# Mutations in a nanobody designed against YafP

Target, the putative acetyltransferase YafP from Nostocaceae: MSEIVKSNIKVRCCLPSDAESVLKVHRAAIHGTASSCYPKEIIQDWASPITPSKIKAFADNTVIGEETRIVAEINGQIVGFGAIVVSNSELRAVYVSPSFGRSGVGTAILQELERLAHERGLSELHLNASLNAEPFYQVNGYINEGFEEHILRSGRKMPSVRMRKKL

Starting nanobody, numbered sequentially along the chain: EVQLVESGGGVVQPGRSLRLSCAASGFTISNYYMHWVRQAPGKGLEWIGNIGFFGGTSYNPSLKSLVTISRDDSTNTLYLQMNSLRAEDTAIYYCARENPFSIILGDFDYWGKGTLVTVSS

Predicted structure:
């Protein structure tokens, strides 16, 4: 019988120095979980290569942008990332390393983001879920509000699901 | 086809107000973060602000008291209201659509051609 190892998931504010690790989690999560729902051209557009300029752009965005960002760590390793945009009542991102996808990391990130949103006075959160992510949000109480198509930089159409949760 | 077309630019006297428009086609404007960005002669791009799904707005702190972003969902049009214009507000003003699946906030996938605003006496 395998023993269930209880992971010590630590959730904290994202720092500019986390940028490369977060981008690695983002790319790995998309490649590891989205390919069953999207063709490779969409995956490549969505999870583009990590470059020094992309790392700098992400790092600067945590200083300048309106995004509230958190990371999840296990044993000092960043294994998840999440973000909200309070001014728009938006849940922007939840990404988890595929190696940790069944460890409760996604739920820990989501719960902390919802707590932060509530502290900031939000009564609800809205999001655009990728097709592969919709079940995760649904079991966490998000209601499907319909399908959307987003036109990527390449001109390709990426289907997604609008979802909402009252906090 | 995604298109963004700015209008309303021109020559305006200091102290006056001006409203710029950005007509969007090929997508529903309220499903995206929409931004205004400007570029003064010989300068880099300066972010003005954005508006999101439910009309929530955020602004560059240095411009917050001078600008207002709004949108009309029935006409699929984004607006920038600028008040108390100064010579330093002379710039090309662009509207831009944010890529909703980019991990980088402010990663724009479509831009308009821009509209020139010249503030001079």

All structures and changes in binding described here come from computation, not experiment.

## F54H/G55L/D107W

The F54H/G55L/D107W mutant ranks worse than the starting design, which is kept. Originally, F54 in CDR2 rests against target H126 and hydrogen-bonds through its backbone to target N88, which G55 grazes. In CDR3, D107 forms a salt bridge with target R153. The mutant cannot be placed reliably on YafP, so crowding near N88 and loss of the salt bridge are only possible causes.

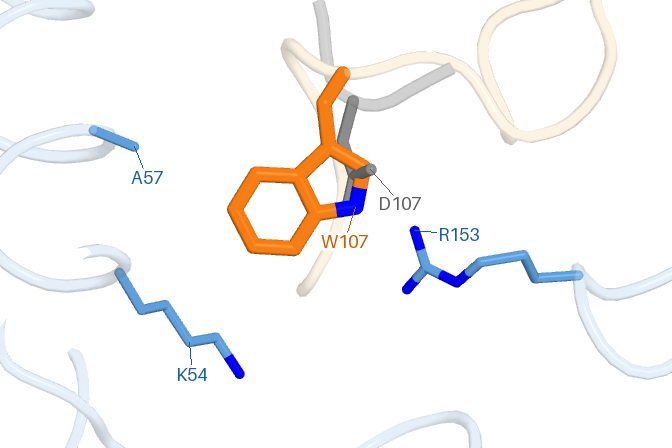
D107W overlaid on the earlier pose, with the old side chain gray, the new one orange and target K54, A57 and R153 blue. The close-ups each come from a single predicted structure, whose polar contacts are dashed; a bond that most other predictions lack is treated as absent in the text.

## N31R

Computed binding is essentially unchanged by N31R, and the starting design stays. This CDR1 position trades a hydrogen bond to target E148 for a salt bridge and packing. The arginine also lies near target R162, whose like charge may cancel the benefit.

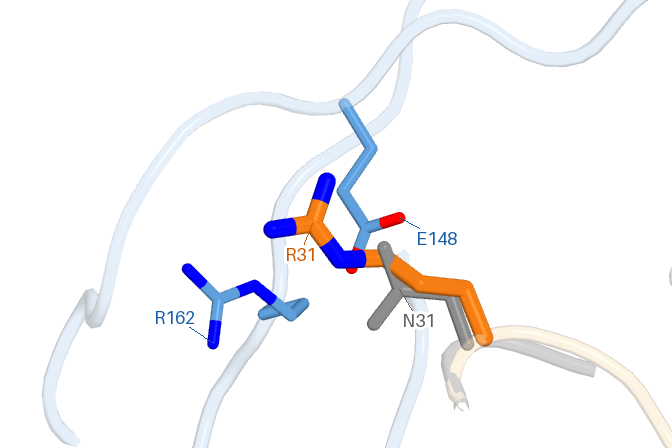
N31R with target E148 and R162.

## Y32H/I104K

With Y32H/I104K, computed binding goes down sharply, and the pair is dropped. In the starting design, Y32 lies against target H150 and hydrogen-bonds to the target backbone at E149 and I151, while I104 in CDR3 contacts target K54, A57 and F58. Lysine plausibly suits that partly nonpolar, partly positive patch poorly, but no dependable pose emerges and neither mutation is isolated.

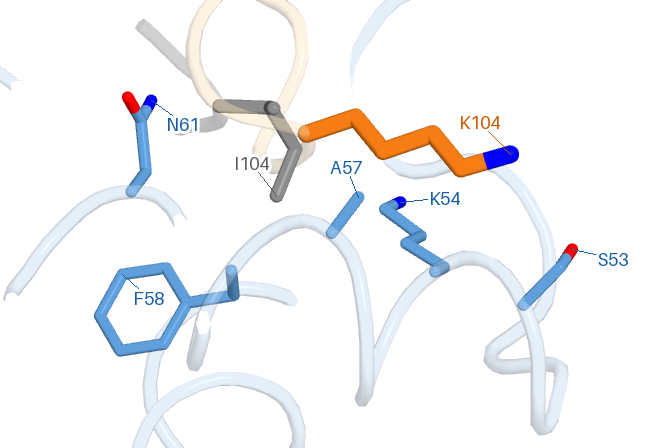
I104K overlaid on the earlier pose, with target K54, A57 and F58.

## Y33R

Y33R ranks far better and becomes the best design so far. The CDR1 tyrosine contacts target V85 and hydrogen-bonds to target N88 and E90. Arginine replaces these interactions with a salt bridge to E90. Although target R92 is close by, giving E90 a positive partner appears to outweigh the repulsion.

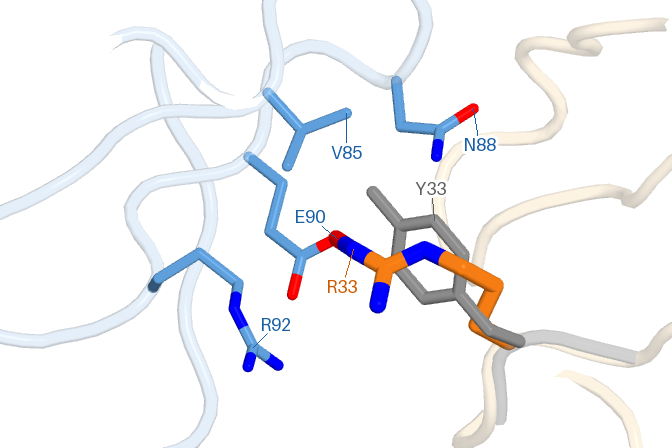
Y33R with target V85, N88, E90 and R92.

## G52D

Adding G52D lowers computed binding, so Y33R goes forward alone. The CDR2 glycine only brushes target N88, whereas aspartate packs against it. That added contact does not explain the decline, though a negative charge may be unwelcome in the region of target E90.

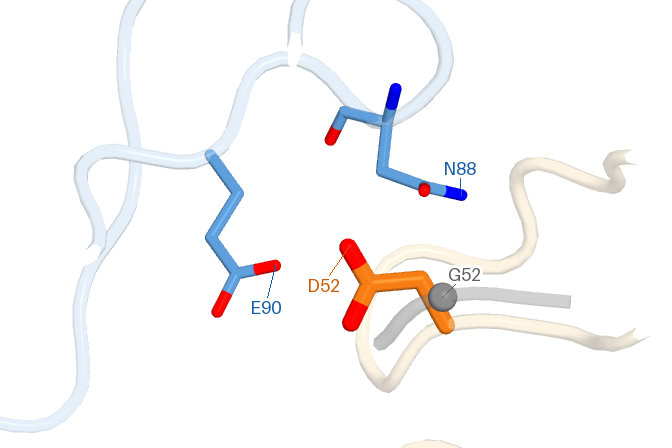
G52D with target N88 and E90.

## F101A/D109E

The CDR3 mutant F101A/D109E ranks worse than the best design so far and is set aside. F101 fits against target W46, N128, S130, H150, M158 and S160, with a backbone hydrogen bond to W46. Alanine scarcely reaches target W46 and L152. Binder position 109 has only marginal contact with either acid, and binder V2 loses its contact with target I151. Lost packing at 101 is the likelier cause, although the mutations are not separated.

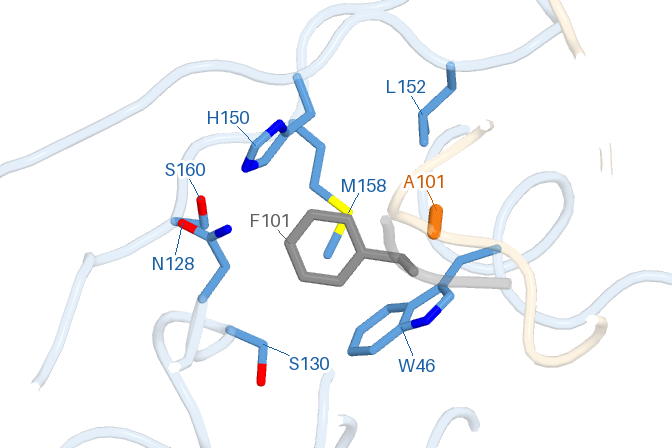
F101A with target W46, H150, L152 and M158.

## N31R/R33Y/F53R

Computed binding goes up with N31R/R33Y/F53R, making it the best design so far. F53 in CDR2 lies against target E90, H126 and L127. Its replacement, R53, takes over the salt bridge to E90, again near target R92, while the restored Y33 hydrogen-bonds to target N88 and E90. Binder F54 gains packing against target N88, E90 and L127. At position 31, hydrogen bonds shift from target N128 and E148 to target E149 and H150.

No single mutation can be credited, but the combination plausibly benefits from holding both the salt bridge and the tyrosine's hydrogen bonds.

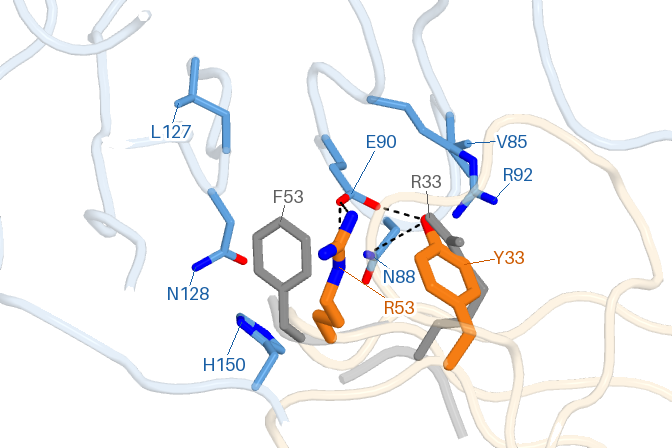
F53R and R33Y with target N88, E90, R92 and L127.

## Y33M

Y33M ranks worse, and tyrosine is retained. Methionine touches target V85 and N88 but lacks the hydroxyl that can hydrogen-bond to target N88 and E90. Binder R31 also loses contacts along target E148 to H150. Together with the arginine result, this suggests that position 33 needs a polar group able to engage E90.

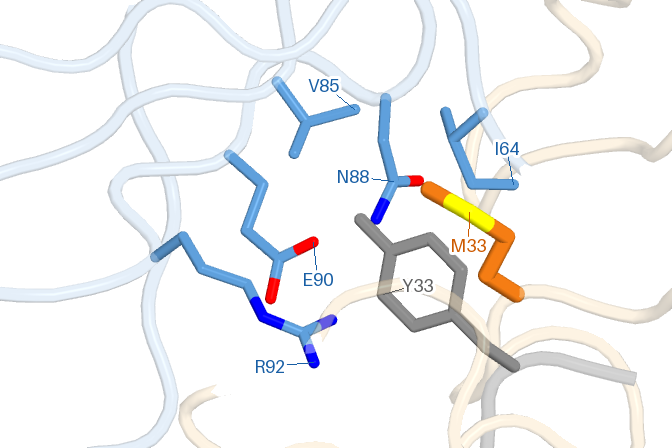
Y33M with target V85, N88, E90 and R92.

## Y32E/F101L

The Y32E/F101L mutant ranks better, and both mutations are carried forward. E32 hydrogen-bonds to target H150, replacing the tyrosine's packing there and its bond to the backbone of target I151. L101 loses the backbone hydrogen bond to target W46, but still packs against target W46 and M158 and adds D45 and L152. Nearby, binder F27 meets target I151, and binder R31 exchanges its hydrogen bonds for a salt bridge with target E148.

Leucine seems to supply the nonpolar bulk that alanine lacks, although the gain could come from either mutation.

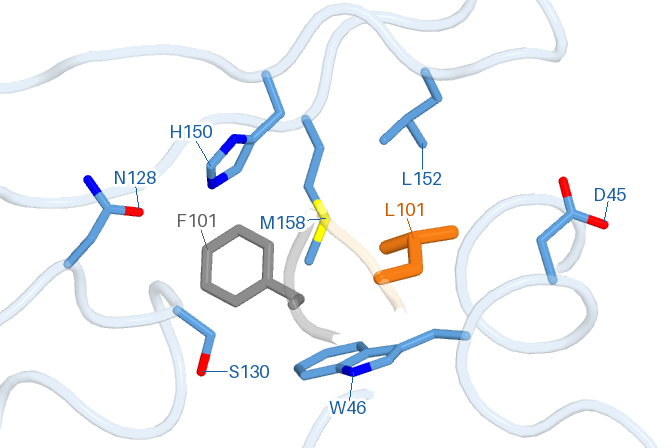
F101L with target D45, W46, L152 and M158.

## Y33R/F54Y

Y33R/F54Y leaves computed binding about level and is not adopted. R33 again trades the tyrosine's hydrogen bonds for a salt bridge with target E90. Y54 keeps the phenylalanine's contacts and adds hydrogen bonds to the target backbone at L127 and N128, while binder S58 loses its bond to target S87. With binder R53 already paired to E90, a second arginine may have little to add.

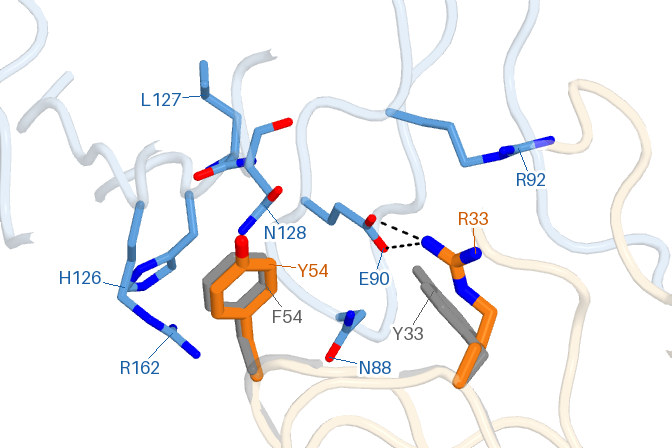
F54Y and Y33R with target E90, R92, L127 and N128.

## R31S/G55R

The R31S/G55R mutant ranks about the same as the best design so far, which stands. S31 hydrogen-bonds to target E148, giving up the salt bridge but also the unfavorable proximity of charge to target R162, two changes that may balance. R55 makes the same backbone hydrogen bond to target N88 as glycine, and its side chain finds no partner.

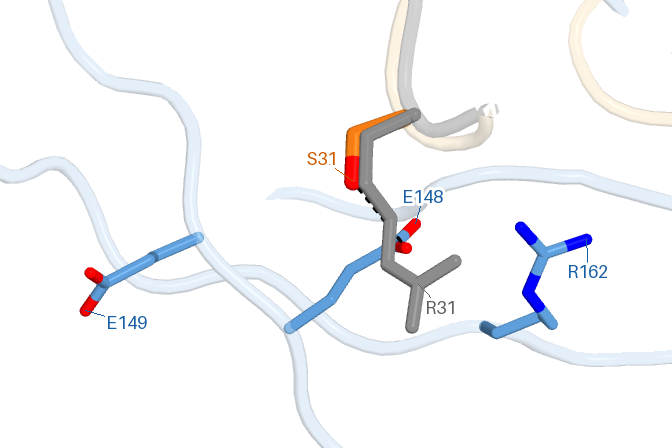
R31S with target E148, E149 and R162.

## S58R

Computed binding holds steady with S58R, so serine stays. Arginine replaces a CDR2 hydrogen bond to target S87 with packing there and a salt bridge to target E66. The new ion pair may only repay the lost bond and the cost of pulling charged groups from water.

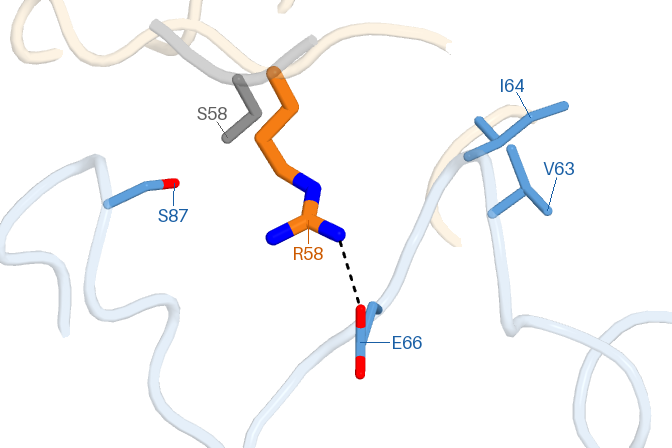
S58R with target I64, E66 and S87.

## R31E/F54E

R31E/F54E ranks far worse and is discarded. In the best design so far, R31 pairs with target E148, and the F54 ring lies against target N88, E90, H126, L127 and R162. The mutant's position on the target is too uncertain to read contacts from. Glutamates could be repelled by E148 and E90, and removing the ring probably costs packing as well.

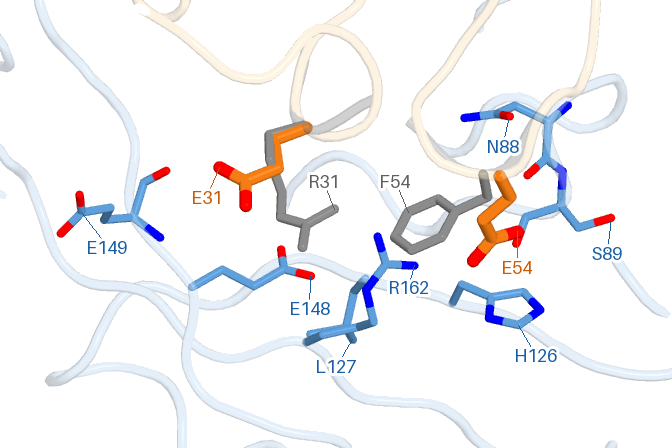
F54E and R31E overlaid on the earlier pose, with target N88, H126, E148 and R162.

## I103L/L105I

Computed binding barely moves with I103L/L105I, and neither mutation is kept. Position 103 still sits among target H26, F58, F81 and Y95. Position 105 still rests on target E67 and R92, adding a backbone hydrogen bond to target N61. These CDR3 sites appear to tolerate different branching in nonpolar side chains of equal size.

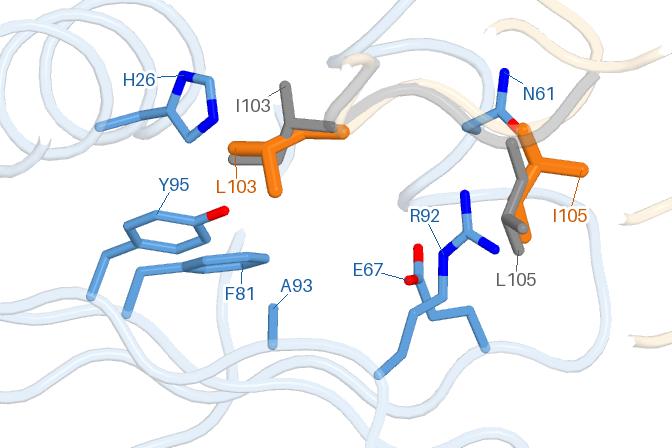
I103L and L105I with target H26, N61, E67, F81, R92 and Y95.

## G56R/I104L

G56R/I104L sends computed binding down and is not carried forward. R56 keeps the glycine's backbone hydrogen bond to target N88 and adds contacts with target S87 and S89, but binder F54 and G55 lose their backbone bonds to N88. L104 contacts target A57 and F58 just as isoleucine does. A disturbed CDR2 loop is therefore the more plausible cause, although I104L cannot be excluded.

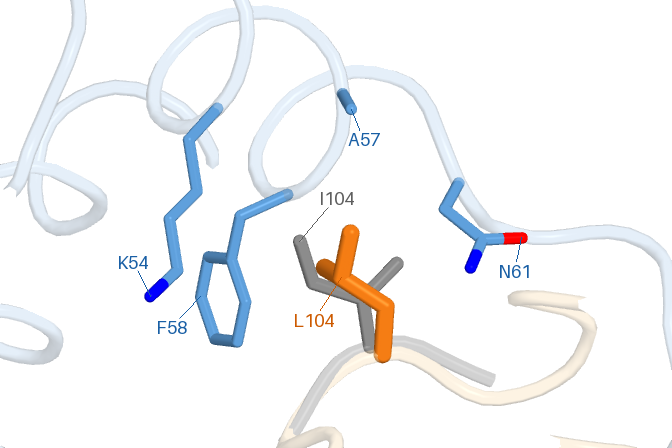
I104L with target K54, A57, F58 and N61.

## R31Y/I103F

The R31Y/I103F mutant ranks on a par with the best design so far and does not replace it. Y31 leans on target E148 without the arginine's salt bridge. F103 keeps the isoleucine's contacts, reaches target V22 and L23, and gains a backbone hydrogen bond to target R92. However, binder E98 loses its salt bridge to R92, and binder L105 parts from target E67. The ring fits in the model, perhaps at its neighbors' expense.

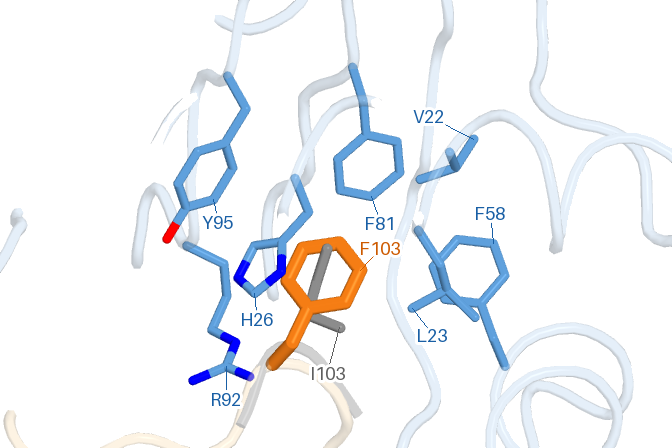
I103F with target V22, L23, H26, F58, F81 and Y95.

## G56N/E98W

Computed binding falls steeply with G56N/E98W, and the mutant is rejected. W98 in CDR3 lies against target R92 but cannot reproduce the glutamate's salt bridge. N56 contacts target S87 and N88 and hydrogen-bonds to the S87 backbone, while the backbone bonds from binder positions 55 and 56 to N88 disappear. The lost charge pair, the altered loop or both could be responsible.

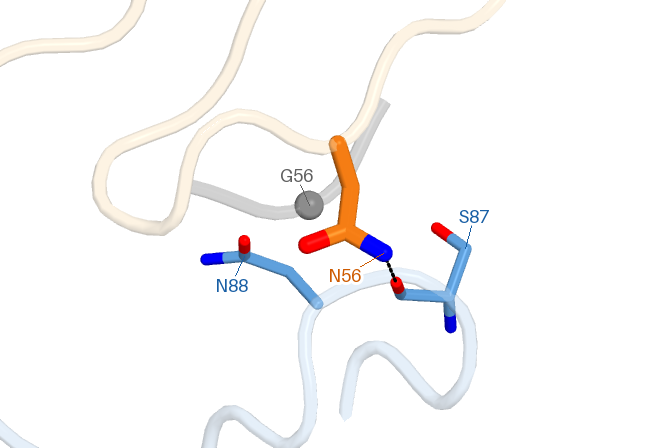
G56N with target S87 and N88.

## N31R/Y32E/F53R/F101L

The best design overall carries N31R/Y32E/F53R/F101L. It ranks far better than the starting nanobody, and its interface is predicted with confidence.

Final sequence: EVQLVESGGGVVQPGRSLRLSCAASGFTISREYMHWVRQAPGKGLEWIGNIGRFGGTSYNPSLKSLVTISRDDSTNTLYLQMNSLRAEDTAIYYCARENPLSIILGDFDYWGKGTLVTVSS

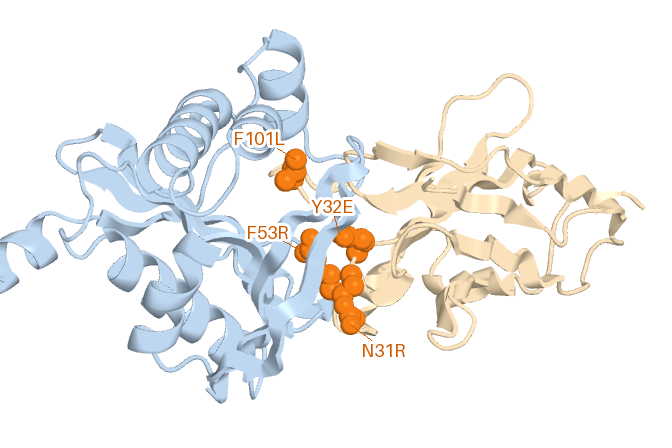
The final complex, with YafP pale blue, the nanobody pale orange and the side chains that differ from the start as orange spheres.

## What YafP favors in a binder

The predictions most clearly favor an arginine paired with target E90, supplied from binder position 33 or 53. The best arrangement uses R53 and leaves Y33 to hydrogen-bond with target N88 and E90, and a second arginine shows no evident benefit. In CDR2, an aromatic residue at 54 and glycine at 56 accompany a backbone well placed against target N88.

In CDR3, the models favor a substantial nonpolar side chain at 101, such as leucine, against target W46 and M158. Hydrophobic residues at 103 and 104 cover the patch around target F58, with some freedom of shape at 103, and E98 complements target R92. In CDR1, position 31 accepts several neutral or positive residues, and E32 hydrogen-bonds to target H150, though its contribution is not separated from that of L101.

The predictions argue against methionine at 33 and aspartate at 52. Less certainly, because the evidence comes from combined mutations, they disfavor acids at 31 and 54, replacement of G56, tryptophan at 98, alanine at 101 and lysine at 104. Extra contacts alone, as with R58, do not reliably raise computed binding.